Engineer: The target is a GP-PDE domain-containing protein: MRFQKRLLVLCLAMSSFAFAQDNKVLRIAHRGAMGHVTENTVESVLKAVEMKSDAIEIDVFKVKDGALMVHHDDTLERLTNGKGNIEQYTQAELQALLVDGKYKMPTLEDIITAINRKAVLNIELKGANTAEGTYAIIQQFKQKGWTNADFIISSFKWDELEKIAALDPNLDIAVLTSKEPADAIEFAHKIKAVAINPYFKTLNEKNVSKIKQAKLKIYPYTANEEKDIQRLKDLKVDGIITNFPERI

The starting nanobody, numbered sequentially, is: QVQLVESGGGLVQAGGSLRLSCAASRRRVMINSMAWFRQAPGKEREFVAKIGIRGSETTYGDSVKGRFTISRDNAEYLVYLQMDSLKPEDTAVYYCAAGIVVSDSVRPSAFDYWGQGTQVTVSS

The predicted pose of the binder on its target:
């Protein structure tokens, strides 16, 4: 009885050491470091780099002249001195606006250049018909030394993910969902995605286990409170999308 | 899960050169860096060299600086260690490692995936 208890403790210690080696959780900065600097700006993205983020998430829209602009809302009023739907303006018109009274609205190219390969860029396809333009911009940077390892593509618009997966089957894709995360597994496999990005409150031990058995990574959004972050770490998710990268 | 496969080990005379290769499995999610470590019999695992997968930043252990060069092939997740001016003290099993987080650390605990190792023996 004592010998088996001592052996069990040694086996658990060895297992704990192995699991501790696998317990690293990626820091995924939401819209840059939006807890510290205005969301979806070059300045916020550079702050996220400074904070040692593993990946940095931003949102893109295809605008009137075909440019990919970095912004979260489909309208301009919350964060800019502009009005109306972002897709009705050209790049030049949008970059004449002020974001949060002082920043220039970035292009996707501005963000890729600013990161300069120091973190993975998670590009959320937020607006309509963004897949082809995003792919074209990625190809331009690959001619300059970037690789597919520098990017991951995410979206709630699963049809946009199908489009970009068809354009480049080697591009890493994360499937966003606010519904039951395990229900995204079939679609993720269909398009050979690498991850599911679920709303963090939908995760439990059962669906985390199902997703891991399906060989998919789990990157929940958007967890900011220390208790929620700790719960996700205890569930052994692979990364956390947060406004506060320093808390991961 | 990432798999790392080392190759290129062998026996070489002191003063000679050897080139190690490490191939990482395709579709690796968010590998940030790859590194070489070595372990001689009865000694602790020693950091040799590290390279950033997305950048070209390199770091070397003091005992190999100026003699060893780490490099990579962007298209294939291949990492190389060119070992020149080899000494008997370089005799060890050489391990390839990959880390998934952004870190300046060169400690073994900063790396999440490890290869099986390849033997390098430098004769006098």
């Amino acid at each position: 009885m004592r010998f088996q208890k001592r052996l069990l403790v040694l086996c658990l210690a060895m297992s704990s050491f192995a699991f501790a080696q696998d317990n690293k959780v990626l820091r995924i900065a939401h819209r840059g470091a939006m807890g510290h600097v205005t969301e979806n700006t070059v300045e916020s993205v550079l702050k996220a780099v400074e904070m040692k983020s593993d990946a940095i998430e931003i949102d893109v829209f295809k605008v009137k002249d075909g440019a990919l602009m970095v912004h979260h809302d489909d309208t301009l009023e919350r964060l800019t001195n502009g009005k109306g739907n972002i897709e009705q303006y050209t790049q030049a018109e949008l970059q004449a606006l002020l974001v949060d009274g002082k920043y220039k609205m970035p292009t996707l190219e501005d963000i890729i250049t600013a990161i300069n390969r120091k973190a993975v860029l998670n590009i959320e396809l937020k607006g309509a018909n963004t897949a082809e333009g995003t792919y074209a911009i990625i190809q331009q940077f690959k001619q300059k030394g970037w690789t597919n390892a520098d990017f991951i593509i995410s979206s709630f618009k699963w049809d946009e993910l199908e489009k970009i997966a068809a354009l480049d089957p080697n591009l890493d894709i994360a499937v966003l969902t606010s519904k039951e995360p395990a229900d995204a597994i079939e679609f993720a496999h269909k398009i050979k995605a690498v991850a599911i990005n679920p709303y963090f409150k939908t995760l439990n031990e059962k669906n985390v286990s199902k997703i891991k058995q399906a060989k998919l990574k789990i990157y929940p959004y958007t967890a900011n409170e220390e208790k929620d972050i700790q719960r996700l770490k205890d569930l052994k998710v692979d990364g956390i999308i947060t406004n506060f990268p320093e808390r991961i | 899960q990432v798999q790392l496969v080392e190759s290129g080990g062998g026996l070489v005379q002191a003063g000679g050169s050897l080139r190690l290769s490490c191939a990482a499995s395709r579709r690796r999610v968010m590998i940030n860096s790859m590194a070489w470590f070595r372990q001689a019999p009865g000694k602790e695992r020693e950091f040799v060299a590290k390279i950033g997968i997305r950048g070209s930043e390199t770091t070397y252990g003091d005992s190999v600086k100026g003699r060893f060069t780490i490099s990579r092939d962007n298209a294939e997740y291949l990492v190389y260690l060119q070992m020149d001016s080899l000494k008997p003290e370089d005799t060890a099993v050489y391990y390839c490692a990959a880390g998934i987080v952004v870190s300046d650390s060169v400690r073994p605990s900063a790396f999440d995936y490890w290869g099986q190792g390849t033997q390098v023996t430098v004769s006098s």

All structures and binding outcomes here are computed predictions, not measurements.

If I introduce V to M at position 29 and D to Q at 112, does binding go down?

Analyst: Yes, predicted binding drops sharply. In the parent sequence, V29 rests against target K217 and D112 forms a salt bridge with target K24. Glutamine lacks that charge, but the variant cannot be placed reliably, so either substitution could be responsible.

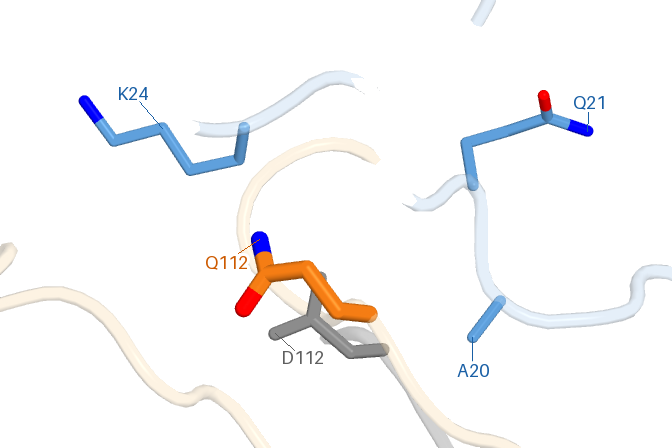
Position 112, D to Q, near target Q21 and K24, with old side chains gray, new ones orange and target residues blue. Only one of the repeated predictions is pictured each time, with dashes for its possible hydrogen bonds; a bond that most other predictions lack is treated as absent in the text.

Engineer: True or false: V to N at position 102 changes binding very little.

Analyst: False; modelled binding deteriorates severely, leaving no dependable pose. This CDR3 valine lies against target K52 and D54, its backbone hydrogen-bonding to D54. Polar asparagine probably suits that snug spot poorly.

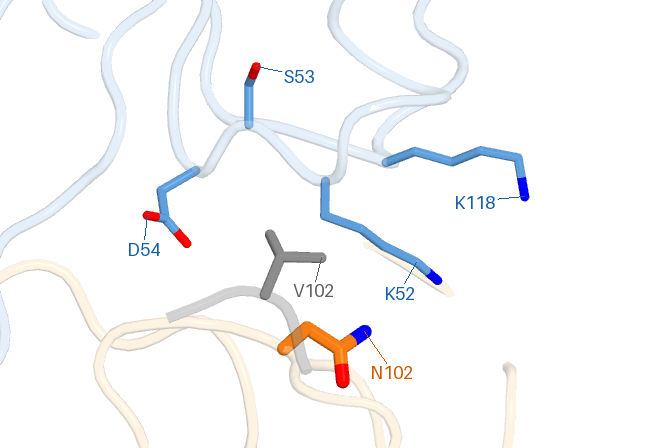
Position 102, V to N, overlaid on the parent pose near target K52 and D54.

Engineer: Does V to T at position 29 gain or lose affinity?

Analyst: It gains predicted affinity and becomes the parent sequence. Similar-sized but more polar, threonine only grazes target K217, and binder V102 loses its packing against target D54. These contacts don't explain the gain.

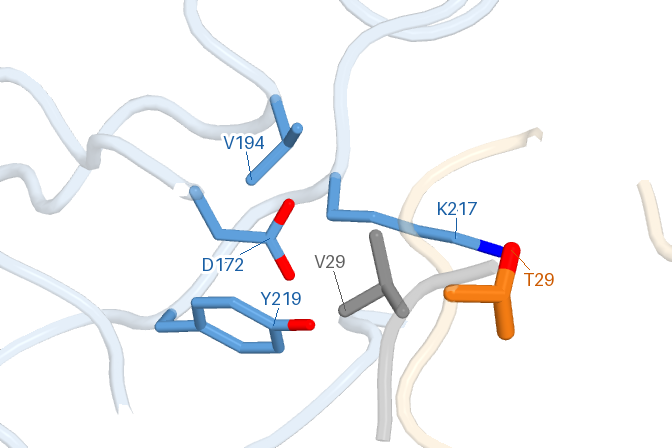
Position 29, V to T, near target V194 and K217.

Engineer: Is I to R at position 100, with A to V at 110, an improvement?

Analyst: No, it's predicted to be far weaker. The parent's I100 makes hydrophobic contact with target L26, and A110's backbone hydrogen-bonds to target K24. Both side chains grow, but without a trustworthy pose the cause is unclear.

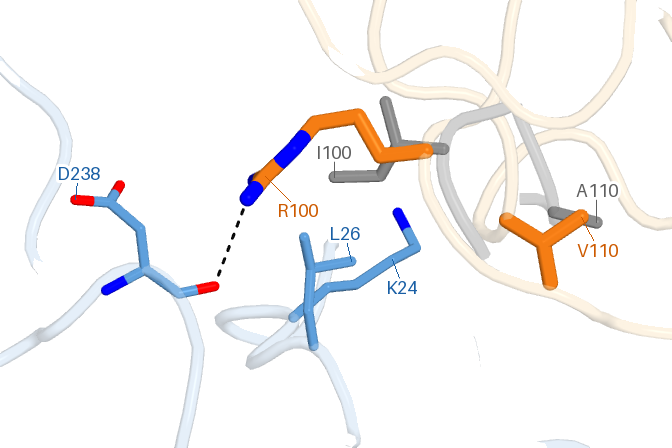
Positions 100, I to R, and 110, A to V, near target K24, L26 and D238.

Engineer: Rate this step for affinity: R to T at position 54, S to D at 109 and Y to R at 113.

Analyst: Strongly negative, most likely; no convincing complex emerges. Binder R54 spans target R117, A119, V120 and D150, a reach threonine lacks. S109's backbone bond to target K24 and Y113's faint touch on target K217 may also suffer.

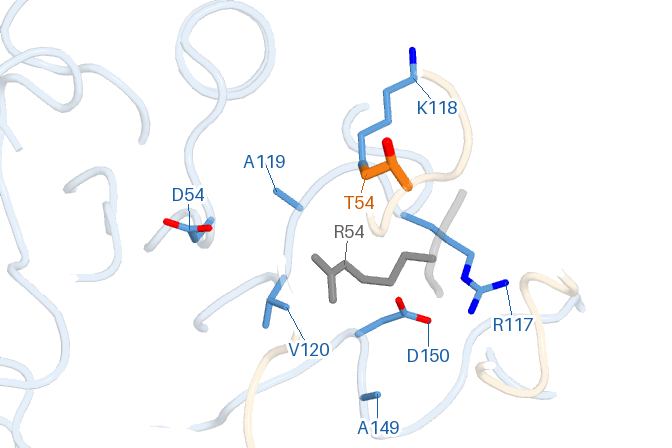
Position 54, R to T, near target R117, A119, V120 and D150.

Engineer: So if I introduce R to H at position 26 and I to N at 100, does binding fall?

Analyst: Yes, steeply in the prediction, and the pose becomes uncertain. Binder R26 only brushes target N170, so losing I100's hydrophobic contact with target L26 is a plausible, unproven cause.

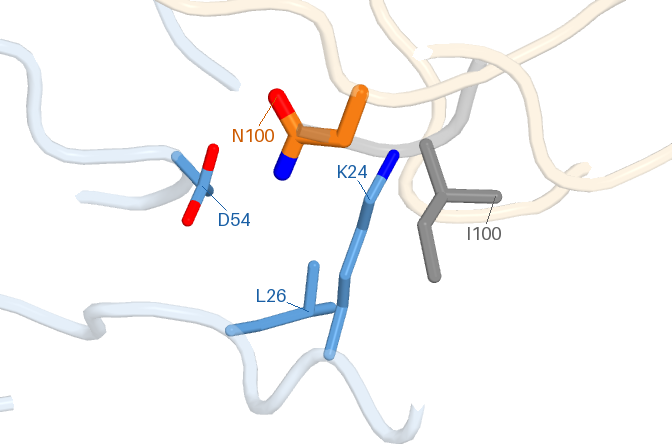
Position 100, I to N, overlaid on the parent pose near target L26.

Engineer: True or false: D to S at position 104 with D to R at 112 makes little difference.

Analyst: False; expected binding is far worse, with no reliable placement. These aspartates pair with target K52 and K24, respectively. Serine removes one charge and arginine reverses the other, presumably spoiling both attractions.

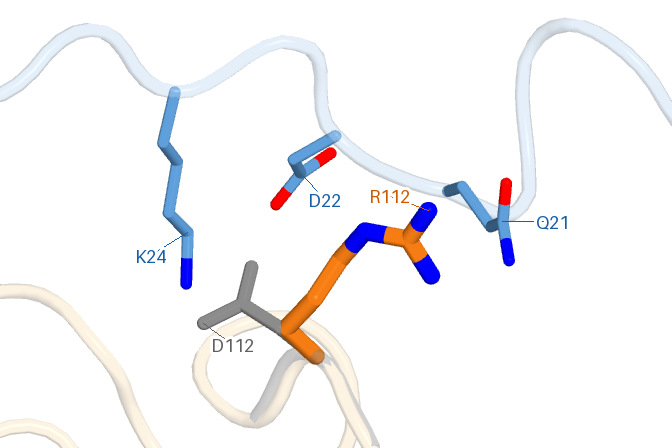
Position 112, D to R, overlaid on the parent pose near target K24.

Engineer: Does R to E at position 28, with D to G at 112, gain or lose affinity?

Analyst: It loses much of its predicted affinity. Binder residue 28 trades contact with target V194 for a salt bridge to K217. However, the pose shifts, and target K24 loses both its D112 salt bridge and its bond to A110's backbone, which may outweigh the new pairing.

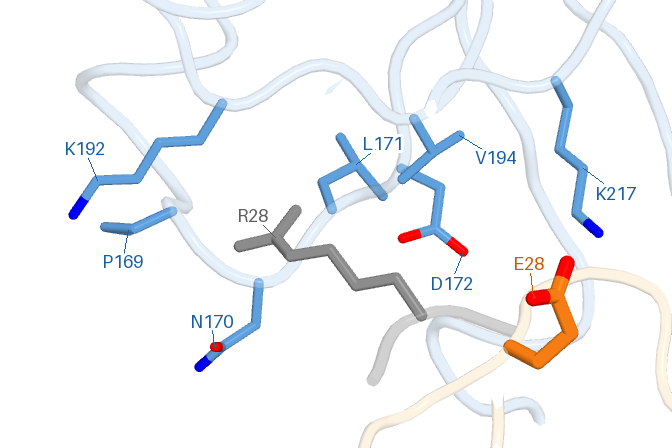
Position 28, R to E, near target V194 and K217.

Engineer: Is G to A at position 52, I to R at 100 and V to I at 102 an improvement?

Analyst: Yes, a predicted improvement, and all three carry forward. In a shifted pose, R100 hydrogen-bonds to the backbones of target K24 and D238. I102 lies against target K52 and D54 and adds a backbone bond to target R27. Binder residue 52 still makes no steady contact, while M30 leaves target I152 and Y219. No substitution earns sole credit, but arginine at 100, part of an earlier loss, can evidently fit.

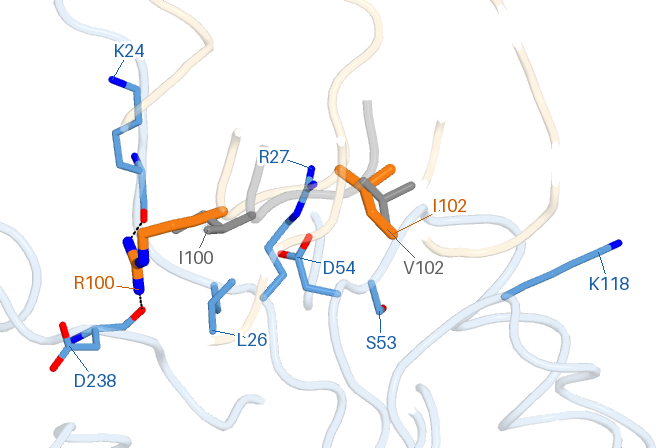
Positions 102, V to I, and 100, I to R, near target K24, R27, D54 and D238.

Engineer: Rate R to G at position 28 with A to V at 110.

Analyst: Positive, most likely, giving a new parent sequence. Glycine surrenders R28's bonds to target P169, N170 and D172, and V110 merely skims target K24 where alanine's backbone bonded to target D22. Yet binder M30 gains contact with target A55 and I152; perhaps a more flexible CDR1 lets it settle.

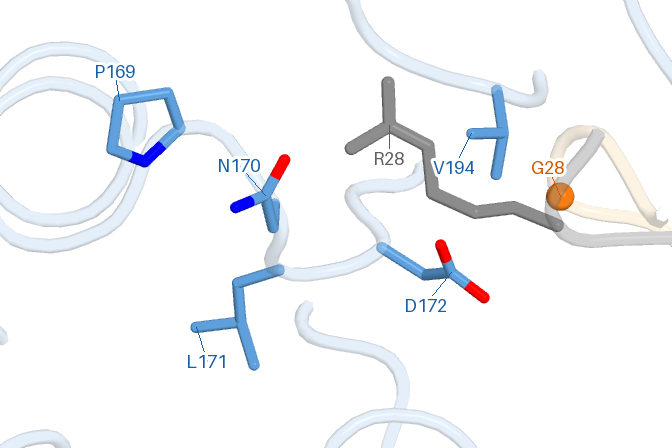
Position 28, R to G, near target P169, N170 and D172.

Engineer: If I restore position 110, V to A, does binding go down?

Analyst: No, predicted binding holds steady, and the parent keeps valine. Either residue only skims target K24, suggesting that G28 drives the previous gain.

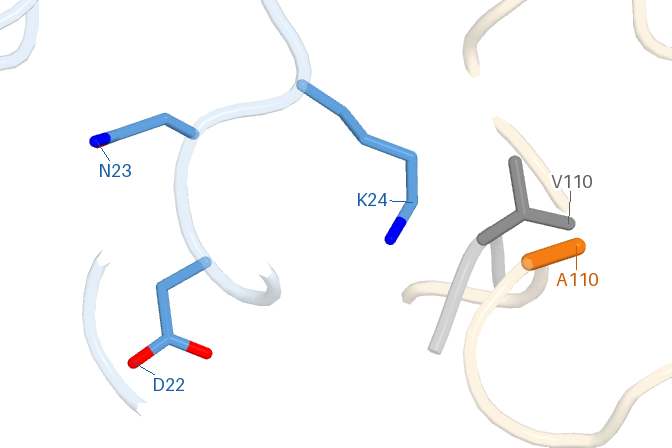
Position 110, V to A, near target K24.

Engineer: True or false: R to S at position 26 with I to F at 102 changes little.

Analyst: False; modelled binding deteriorates. Serine loses R26's contact with target A149 and its salt bridge to target D172. Phenylalanine, perhaps too bulky, loses I102's backbone bonds to target R27 and D54 and its contact with K52.

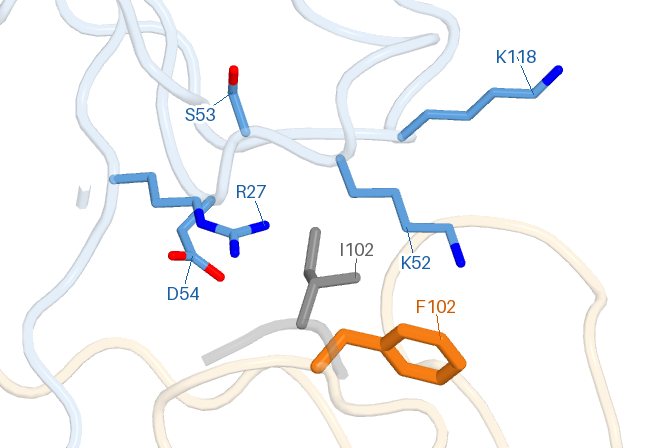
Position 102, I to F, near target R27, K52 and D54.

Engineer: Does affinity rise or fall with R to I at position 54, R to K at 100 and I to F at 102?

Analyst: It's predicted to fall drastically, with no credible pose. Isoleucine cannot reproduce R54's salt bridge to target D150, lysine offers fewer hydrogen-bond donors than R100, and F102 may crowd the loop. Their shares can't be separated.

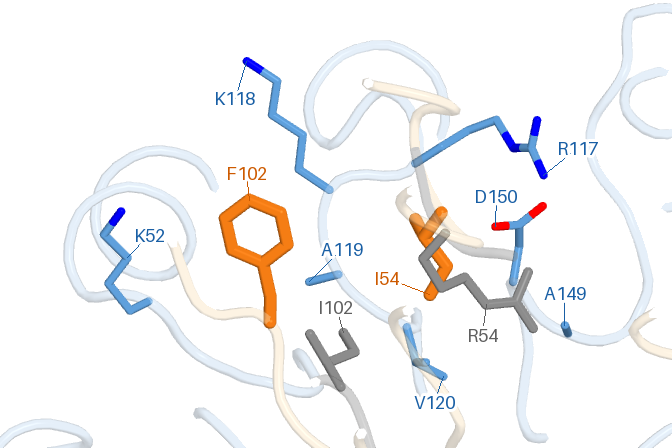
Positions 54, R to I, and 102, I to F, near target D150 and K52.

Engineer: Is G to K at position 28, V to T at 101 and S to T at 109 an improvement?

Analyst: No, it's computed to be much worse. K28 reaches target V194, but binder M30 loses target I152. Polar T101 loses valine's contact with target L26, and T109 loses serine's backbone bond to target K24. Thinner hydrophobic packing may contribute.

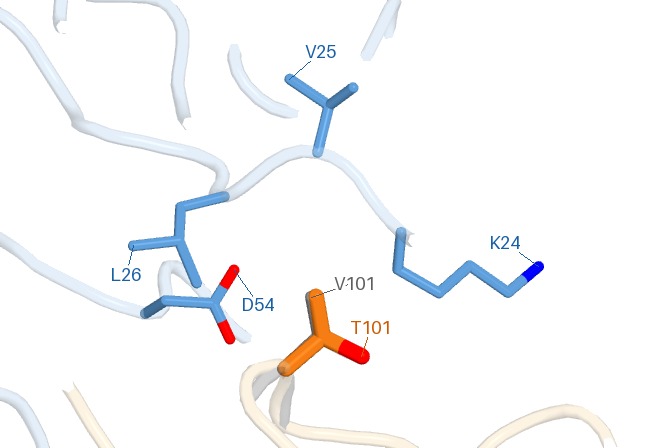
Position 101, V to T, with the parent overlaid on the new pose near target K24, L26 and D54.

Engineer: Rate G to M at position 28, R to Y at 54 and S to P at 109.

Analyst: Heavily negative, most likely, with the pose unresolved. Methionine adds bulk to CDR1, tyrosine lacks R54's charge for target D150, and proline may distort the backbone that bonds to target K24. Any could matter.

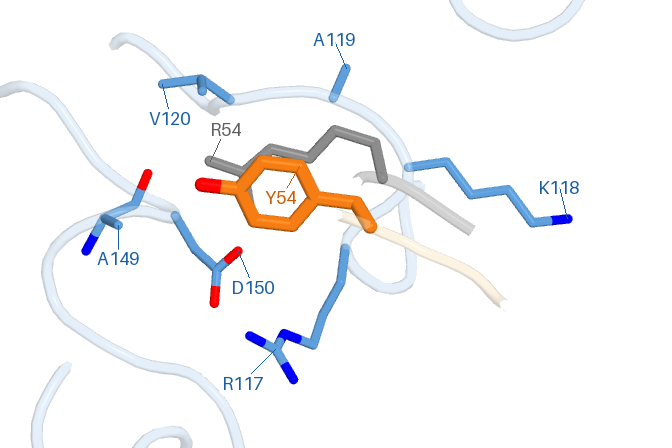
Position 54, R to Y, overlaid on the parent pose near target R117 and D150.

Engineer: Which design comes out best, and what does this target want?

Analyst: The best carries G28, T29, A52, R100, I102 and V110, and is predicted to bind far better than the start: QVQLVESGGGLVQAGGSLRLSCAASRRGTMINSMAWFRQAPGKEREFVAKIAIRGSETTYGDSVKGRFTISRDNAEYLVYLQMDSLKPEDTAVYYCAAGRVISDSVRPSVFDYWGQGTQVTVSS

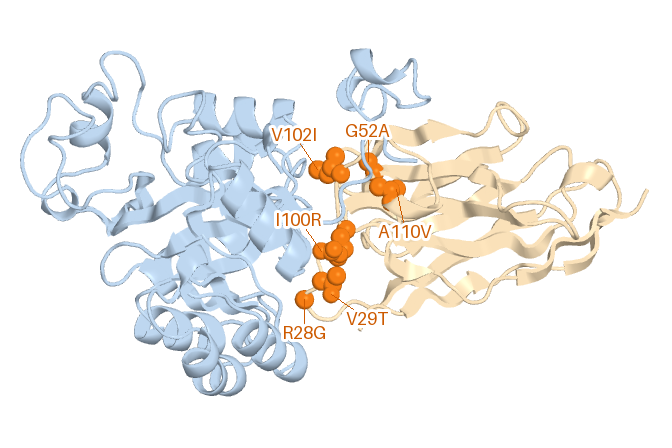
The final complex, target pale blue and binder pale orange, with changed side chains as orange spheres.

The predictions favor hydrophobic M30 against target L26, A55, V120, I152 and Y219, with nonpolar, branched V101 and I102 beside target D54. They favor binder arginines at 26 and 54 for target D172 and D150, and at 100 for the backbones of target K24 and D238. Binder D104 pairs with target K52, S109's backbone bonds to target K24, and glycine suits position 28.

They argue against asparagine at 102. More tentatively, since these substitutions come only in combinations, they disfavor phenylalanine there, replacing binder R54 or S109, and removing the negative charge at 104 or 112.